Side-chain substitutions in a nanobody against Mini-ribonuclease 3

The starting design is a nanobody (VHH) modelled against helices and adjoining loops of Mini-ribonuclease 3 from Eubacteriales. All structures and binding outcomes here are computed, not measured.

Target: MALTVLSEHEAGAYSPNVLAFYGDCVYELLVRREVVLRGNTNAGRLHDLAVEQVRASYQSKAVDVIEPMLTERETDILRRGRNAGGISVPKSAKPSEYRRATALETLFGYLSLSGQEERIEMLFSAICEALPV

Starting design: QLQLVESGGGLVQPGGSLRLSCAASGFTFSSYIMAWVRQPHGKGLEYIATILTDGSKKYYSDSVKGRFTISRDNAKNTLYLQMNSLKPEDTAMYYCARLPGPEGPSSTYKGQGTQVTVSS

Folding the sequences together gives this model.
Amino acid sequence: MALTVLSEHEAGAYSPNVLAFYGDCVYELLVRREVVLRGNTNAGRLHDLAVEQVRASYQSKAVDVIEPMLTERETDILRRGRNAGGISVPKSAKPSEYRRATALETLFGYLSLSGQEERIEMLFSAICEALPV
Amino acid sequence: QLQLVESGGGLVQPGGSLRLSCAASGFTFSSYIMAWVRQPHGKGLEYIATILTDGSKKYYSDSVKGRFTISRDNAKNTLYLQMNSLKPEDTAMYYCARLPGPEGPSSTYKGQGTQVTVSS
């Protein structure tokens, strides 16, 4: 499966909100794949496991897990996502958690657009290990 | 009292090998993702190897991949780093690190470090 790959410079030139838009999908794909591969037996349970892992409070903790593992470039991307303006925070989420969740998605969007699939797997595995559901 | 105590550093010739150990206490070692981090003199921290809680998956930076091996012994609460084919650029202070987990504070804890010097 070969998708168009941008350079790190090209991927990093996108606005944080655009990267988060895409990264939301990248991260959810990883979550849904993970819960399916557990061997769970019914769709209702899979949905519940997936929802828990994509909510802002979980993703905020995920940032704490991976932040010490990041390169300077990745840290910059994460920070830009956290500080991005124009974000509408859902009533059910704390603003700080939502900003950190958006930062996580910004990072995954950047990594995916720049073709860094091994890095994505490393970071996602660390999150799942540290924060089991 | 949470502690990470690194040992096994020293002076070694280029091409040589060293094995670092990190003794952990004061927490449930087997519940935490562990890492080795190094800091060359006057430079920032570099994460070089990460190992998941049961040791099943290991990750390496490009700078050490193929030369260094991280491992853990959960029964002995000990983390290891086997360093082979050492180069002068591997000279640094090496730290054992505990990544954040579900228990307690959401911060990485780093030990005191052990010095590795690679020179002729």

Numbering is sequential along each chain, with no antibody scheme, and residues are the binder's unless identified as the target's. I33 rests against target A126, E129 and A130. L52 and T53 also meet target E129, T53 with a hydrogen bond, while D54 brings a like charge near it. Y59 lies against target M122 and hydrogen-bonds to target S125, and K65 forms a salt bridge with target E118. Y47 and L99 touch target M69, P100 covers target D64 and V65, and T108 meets target P68.

Each variant is built on and compared with the working design, the best so far, which is initially the starting design.

Variant 1. T50Y/G101L is predicted to weaken affinity for the target. T50 only grazes target M69, as G101 does target A130. The variant has no reliable modelled pose, so its contacts are unknown, but one or both sites may lack room for a bulky side chain.

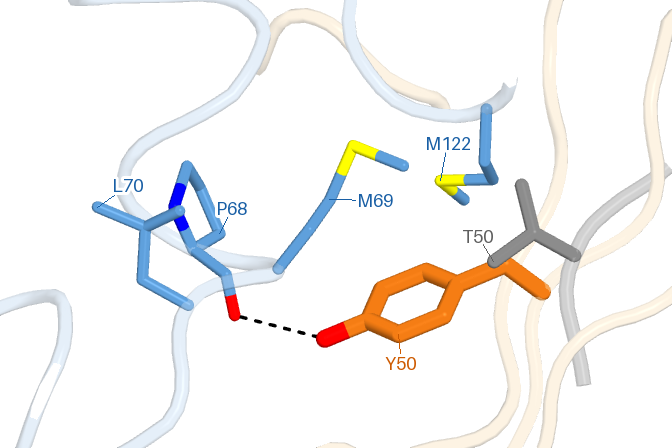
T50Y near target P68, M69, L70 and M122, with the old side chain gray, the new one orange and target residues blue. The close-ups each come from a single predicted structure, whose polar contacts are dashed; the text goes by what most predictions agree on, which may be fewer bonds.

Variant 2. Under Y59R/P102N, the interface is expected to become weaker. The tyrosine that meets target M122 and S125 is removed, along with a proline at the edge of target A130. No dependable pose emerges, though a positive charge may be a poor match at position 59.

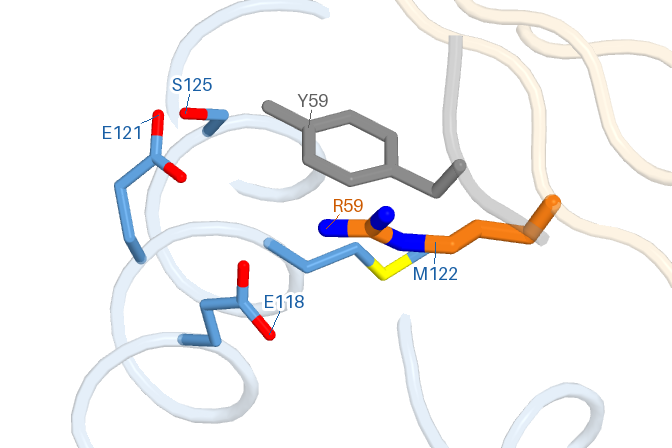
Y59R near target E118, E121, M122 and S125.

Variant 3. Relative to the working design, T53H/P100L greatly weakens the predicted association. T53 hydrogen-bonds to target E129, and P100 fits against target D64 and V65. Their replacements cannot be placed reliably; losing proline's ring may loosen the binder loop.

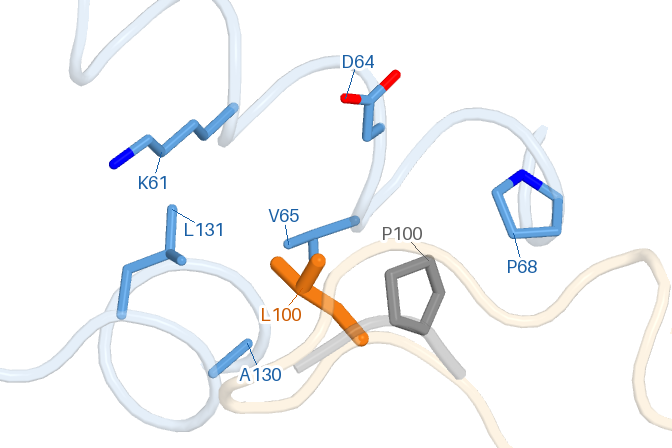
P100L laid onto the working design's pose, near target D64, V65, P68 and A130.

Variant 4. G101R/S106P lowers predicted affinity. The original residues only brush target A130 and D64, respectively, and the new pose is uncertain, so contacts explain little. Removing glycine and adding proline both restrict the backbone, which may distort this loop.

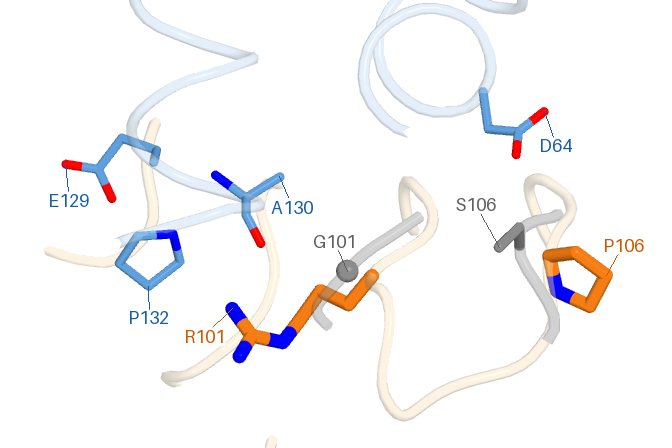
G101R/S106P laid onto the working design's pose, near target D64, E129, A130 and P132.

Variant 5. Under L99R/G101P, the modelled interface becomes much weaker. No convincing pose is found. Arginine may bring an unpaired charge to where L99 meets nonpolar target M69, while proline could force a different turn beside target A130.

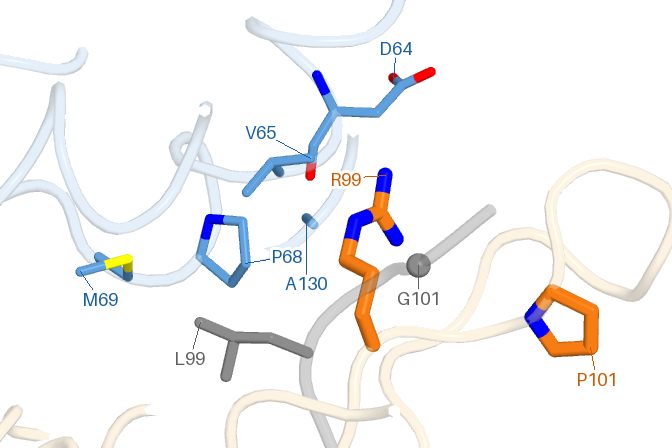
L99R/G101P laid onto the working design's pose, near target V65, P68, M69 and A130.

Variant 6. Relative to the working design, L52V/Y59W leaves the predicted association about the same. Valine still reaches target E129. Tryptophan lies against target M122 and S125 without tyrosine's hydrogen bond, and K65 loses its salt bridge to target E118. The broader ring may offset these losses. Neither substitution is kept.

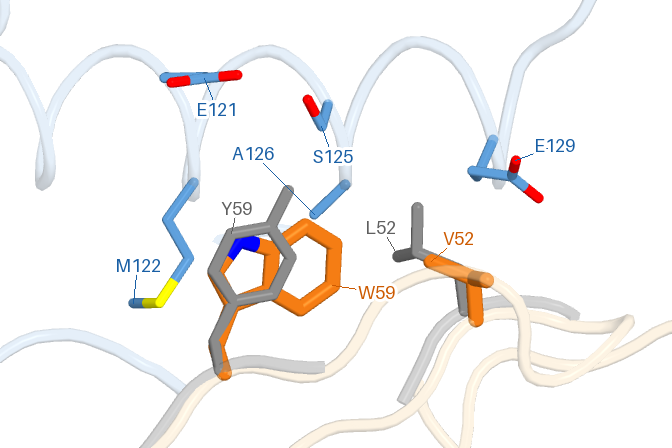
L52V/Y59W near target M122, S125, A126 and E129.

Variant 7. I33M/Y59I sharply reduces predicted affinity. A flexible chain replaces the branched isoleucine against target A126, E129 and A130, and position 59 loses the hydroxyl that bonds to target S125. Without a trustworthy pose, either could be responsible.

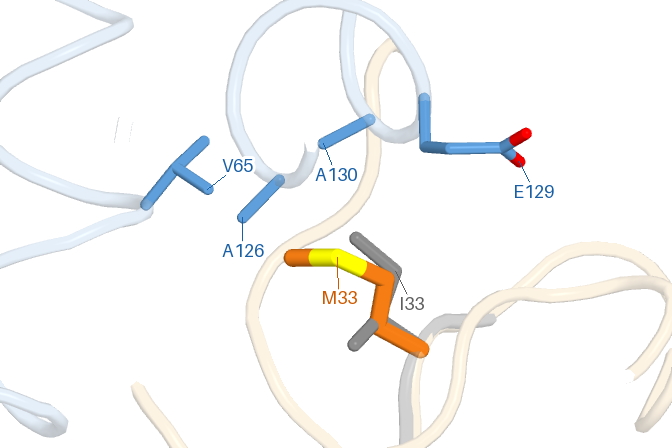
I33M laid onto the working design's pose, near target V65, A126, E129 and A130.

Variant 8. Under L52H/T108F, the interface is predicted to weaken. Rings replace the side chains touching target E129 and P68, respectively. They may fit these surfaces less well, but the variant's placement is too uncertain to tell.

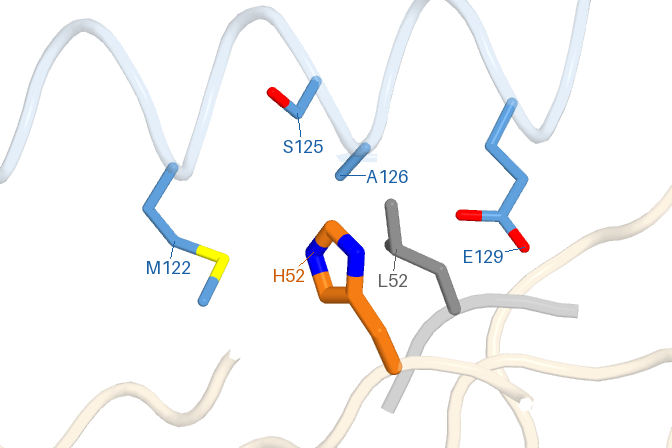
L52H near target M122, S125, A126 and E129.

Variant 9. Relative to the working design, L99W/T108R greatly weakens the computed association. L99 and T108 sit on neighboring target loop residues, M69 and P68. Two larger side chains might crowd that loop, although no reliable pose confirms this.

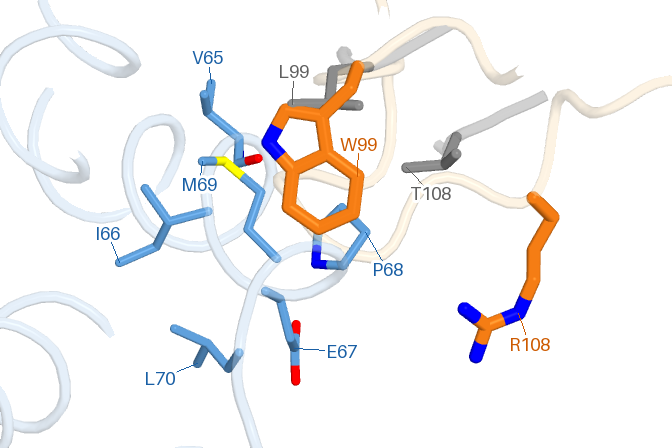
L99W/T108R laid onto the working design's pose, near target V65, E67, P68 and M69.

Variant 10. P100W/P102V is expected to reduce affinity substantially. The new contacts cannot be assigned. Tryptophan may be too large for P100's place against target D64 and V65, and removing both prolines could make the loop less rigid.

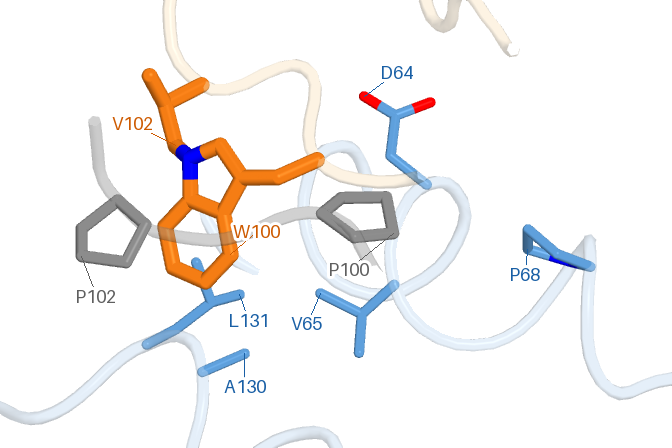
P100W/P102V near target D64, V65, P68, A130 and L131.

Variant 11. Under T53L/P102K, the interface is predicted to become stronger. Where P102 only skimmed target A130, K102 makes a backbone-to-backbone hydrogen bond with it, lies along target L131 and P132, and hydrogen-bonds to the latter's backbone. Lysine's long chain and polar tip plausibly suit this terminal loop. L53 stays against target E129, with a backbone hydrogen bond. L52 gains target S125 and A126, while I33 loses target E129 and K65 its salt bridge. Neither substitution can be credited alone, and both enter the working design.

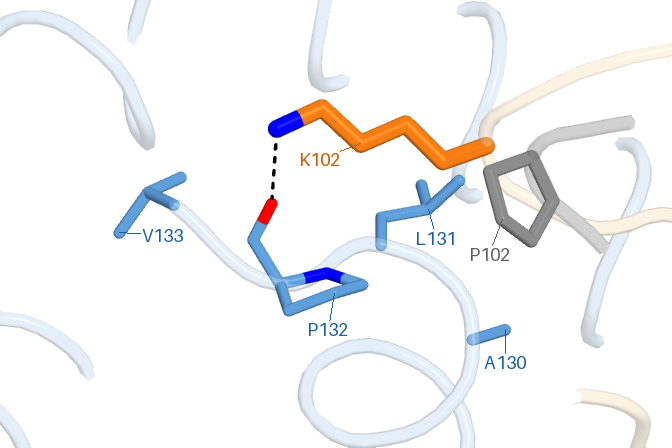
P102K near target A130, L131, P132 and V133.

Variant 12. Relative to the new working design, L52N/S106M greatly weakens the predicted association. L52 now spans target S125, A126 and E129, and S106 rests on target D64. The variant has no clear pose, but polar asparagine may cover that helix poorly, and methionine may be too long at position 106.

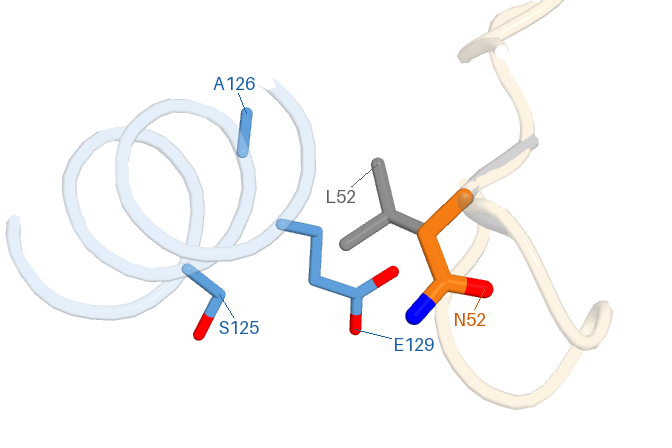
L52N laid onto the working design's pose, near target S125, A126 and E129.

Variant 13. Y59D/S106G greatly improves predicted affinity. D59 keeps tyrosine's contact with target M122, adds target M69 and forms a salt bridge with target R119. G106 largely lets go of target D64, L52 extends to target M122, and Y47 leaves target P68. Charge pairing is a plausible reason for the gain, though glycine's flexibility may contribute. Both substitutions are carried forward.

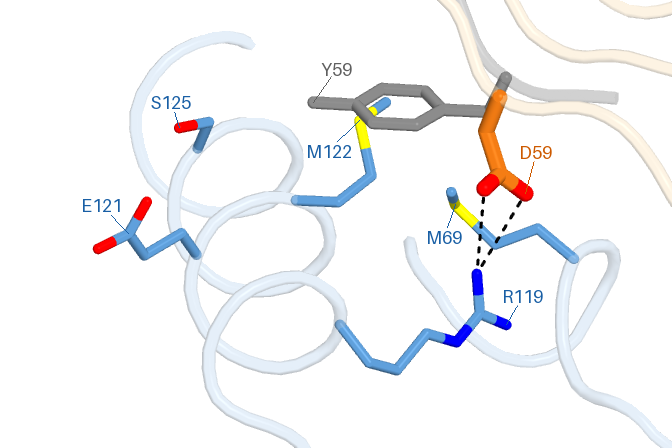
Y59D near target M69, R119, M122 and S125.

Variant 14. Under K58F/D59Y, the modelled interface becomes much weaker. The restored tyrosine touches target R119 and M122 but cannot form the salt bridge. K58 had grazed target M122, whereas F58 finds no lasting contact. Y47 and T50 lose target M69, and L52 loses target M122. Since G106 remains, this supports a role for aspartate, although K58F clouds the comparison.

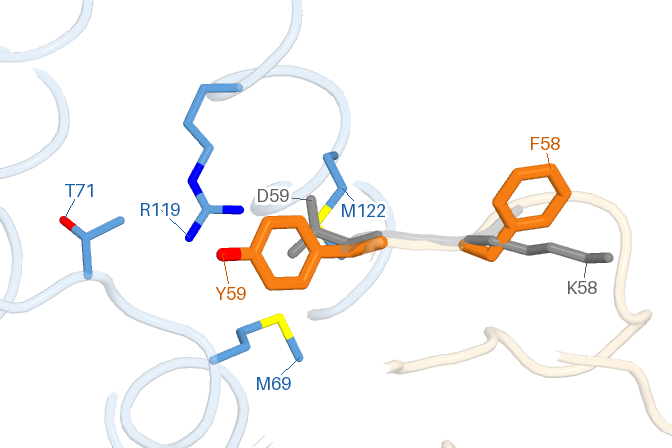
K58F/D59Y near target M69, T71, R119 and M122.

Variant 15. Relative to the working design, I33G/L53A weakens the predicted association. A53 preserves the packing and backbone hydrogen bond with target E129, but G33 gives up target A126 and A130. K102 also loses its backbone bond to target A130, and D54 approaches the like charge of target E129. Trimming these nonpolar side chains probably unsettles the fit along the helix.

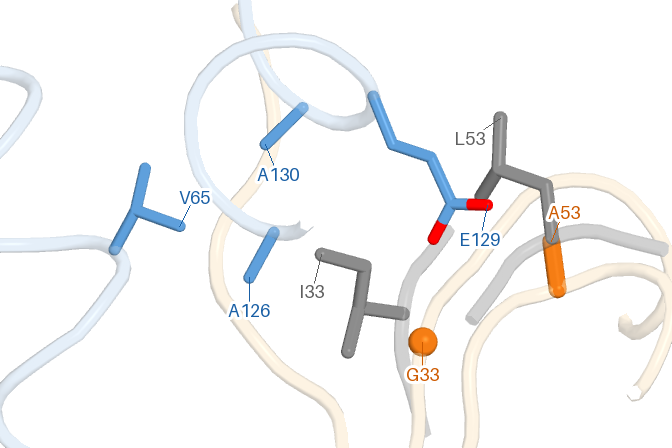
I33G/L53A near target V65, A126, E129 and A130.

Variant 16. L52V/T108M sharply lowers predicted affinity. Valine retains target E129 but no longer reaches target M122, S125 or A126, while M108 meets target P68 more fully than threonine did. I33 loses target A130, and D54 nears target E129. Valine may cost more here than in variant 6 because leucine now covers more of the helix, but T108M could share the blame.

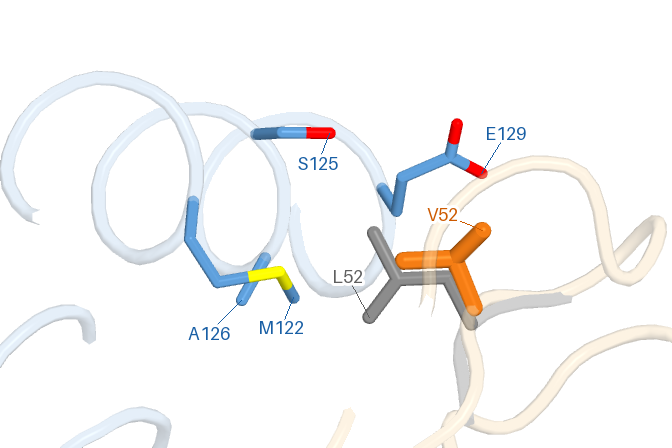
L52V near target M122, S125, A126 and E129.

The best design overall is variant 13, which carries T53L/Y59D/P102K/S106G. Its interface is modelled with confidence, and it is predicted to bind far better than the start.

Final design: QLQLVESGGGLVQPGGSLRLSCAASGFTFSSYIMAWVRQPHGKGLEYIATILLDGSKKDYSDSVKGRFTISRDNAKNTLYLQMNSLKPEDTAMYYCARLPGKEGPGSTYKGQGTQVTVSS

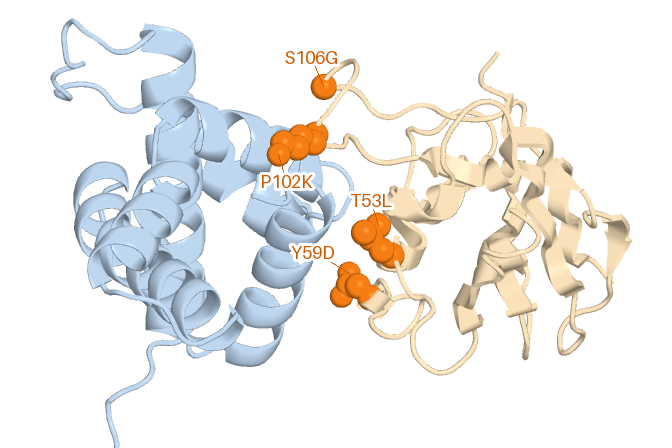
The final complex, with the target pale blue, the binder pale orange and the side chains changed by T53L/Y59D/P102K/S106G as orange spheres.

Against this target, the predictions favor branched nonpolar side chains, I33, L52 and L53, along the target helix from M122 to A130, with K57 hydrogen-bonding to target S125. On one side they favor aspartate at 59 to pair with target R119, and on the other lysine at 102 to reach the backbone of the target's terminal loop. Y47, T50 and L99 cover target P68 and M69, compact P100 fits target D64 and V65, and position 106 stays small.

The predictions disfavor variants that remove the charge at 59, put polar groups at 52, replace I33 or G101, or add bulk at 50, 99, 100, 106 or 108. Because the substitutions came in pairs, each single-position preference remains an inference.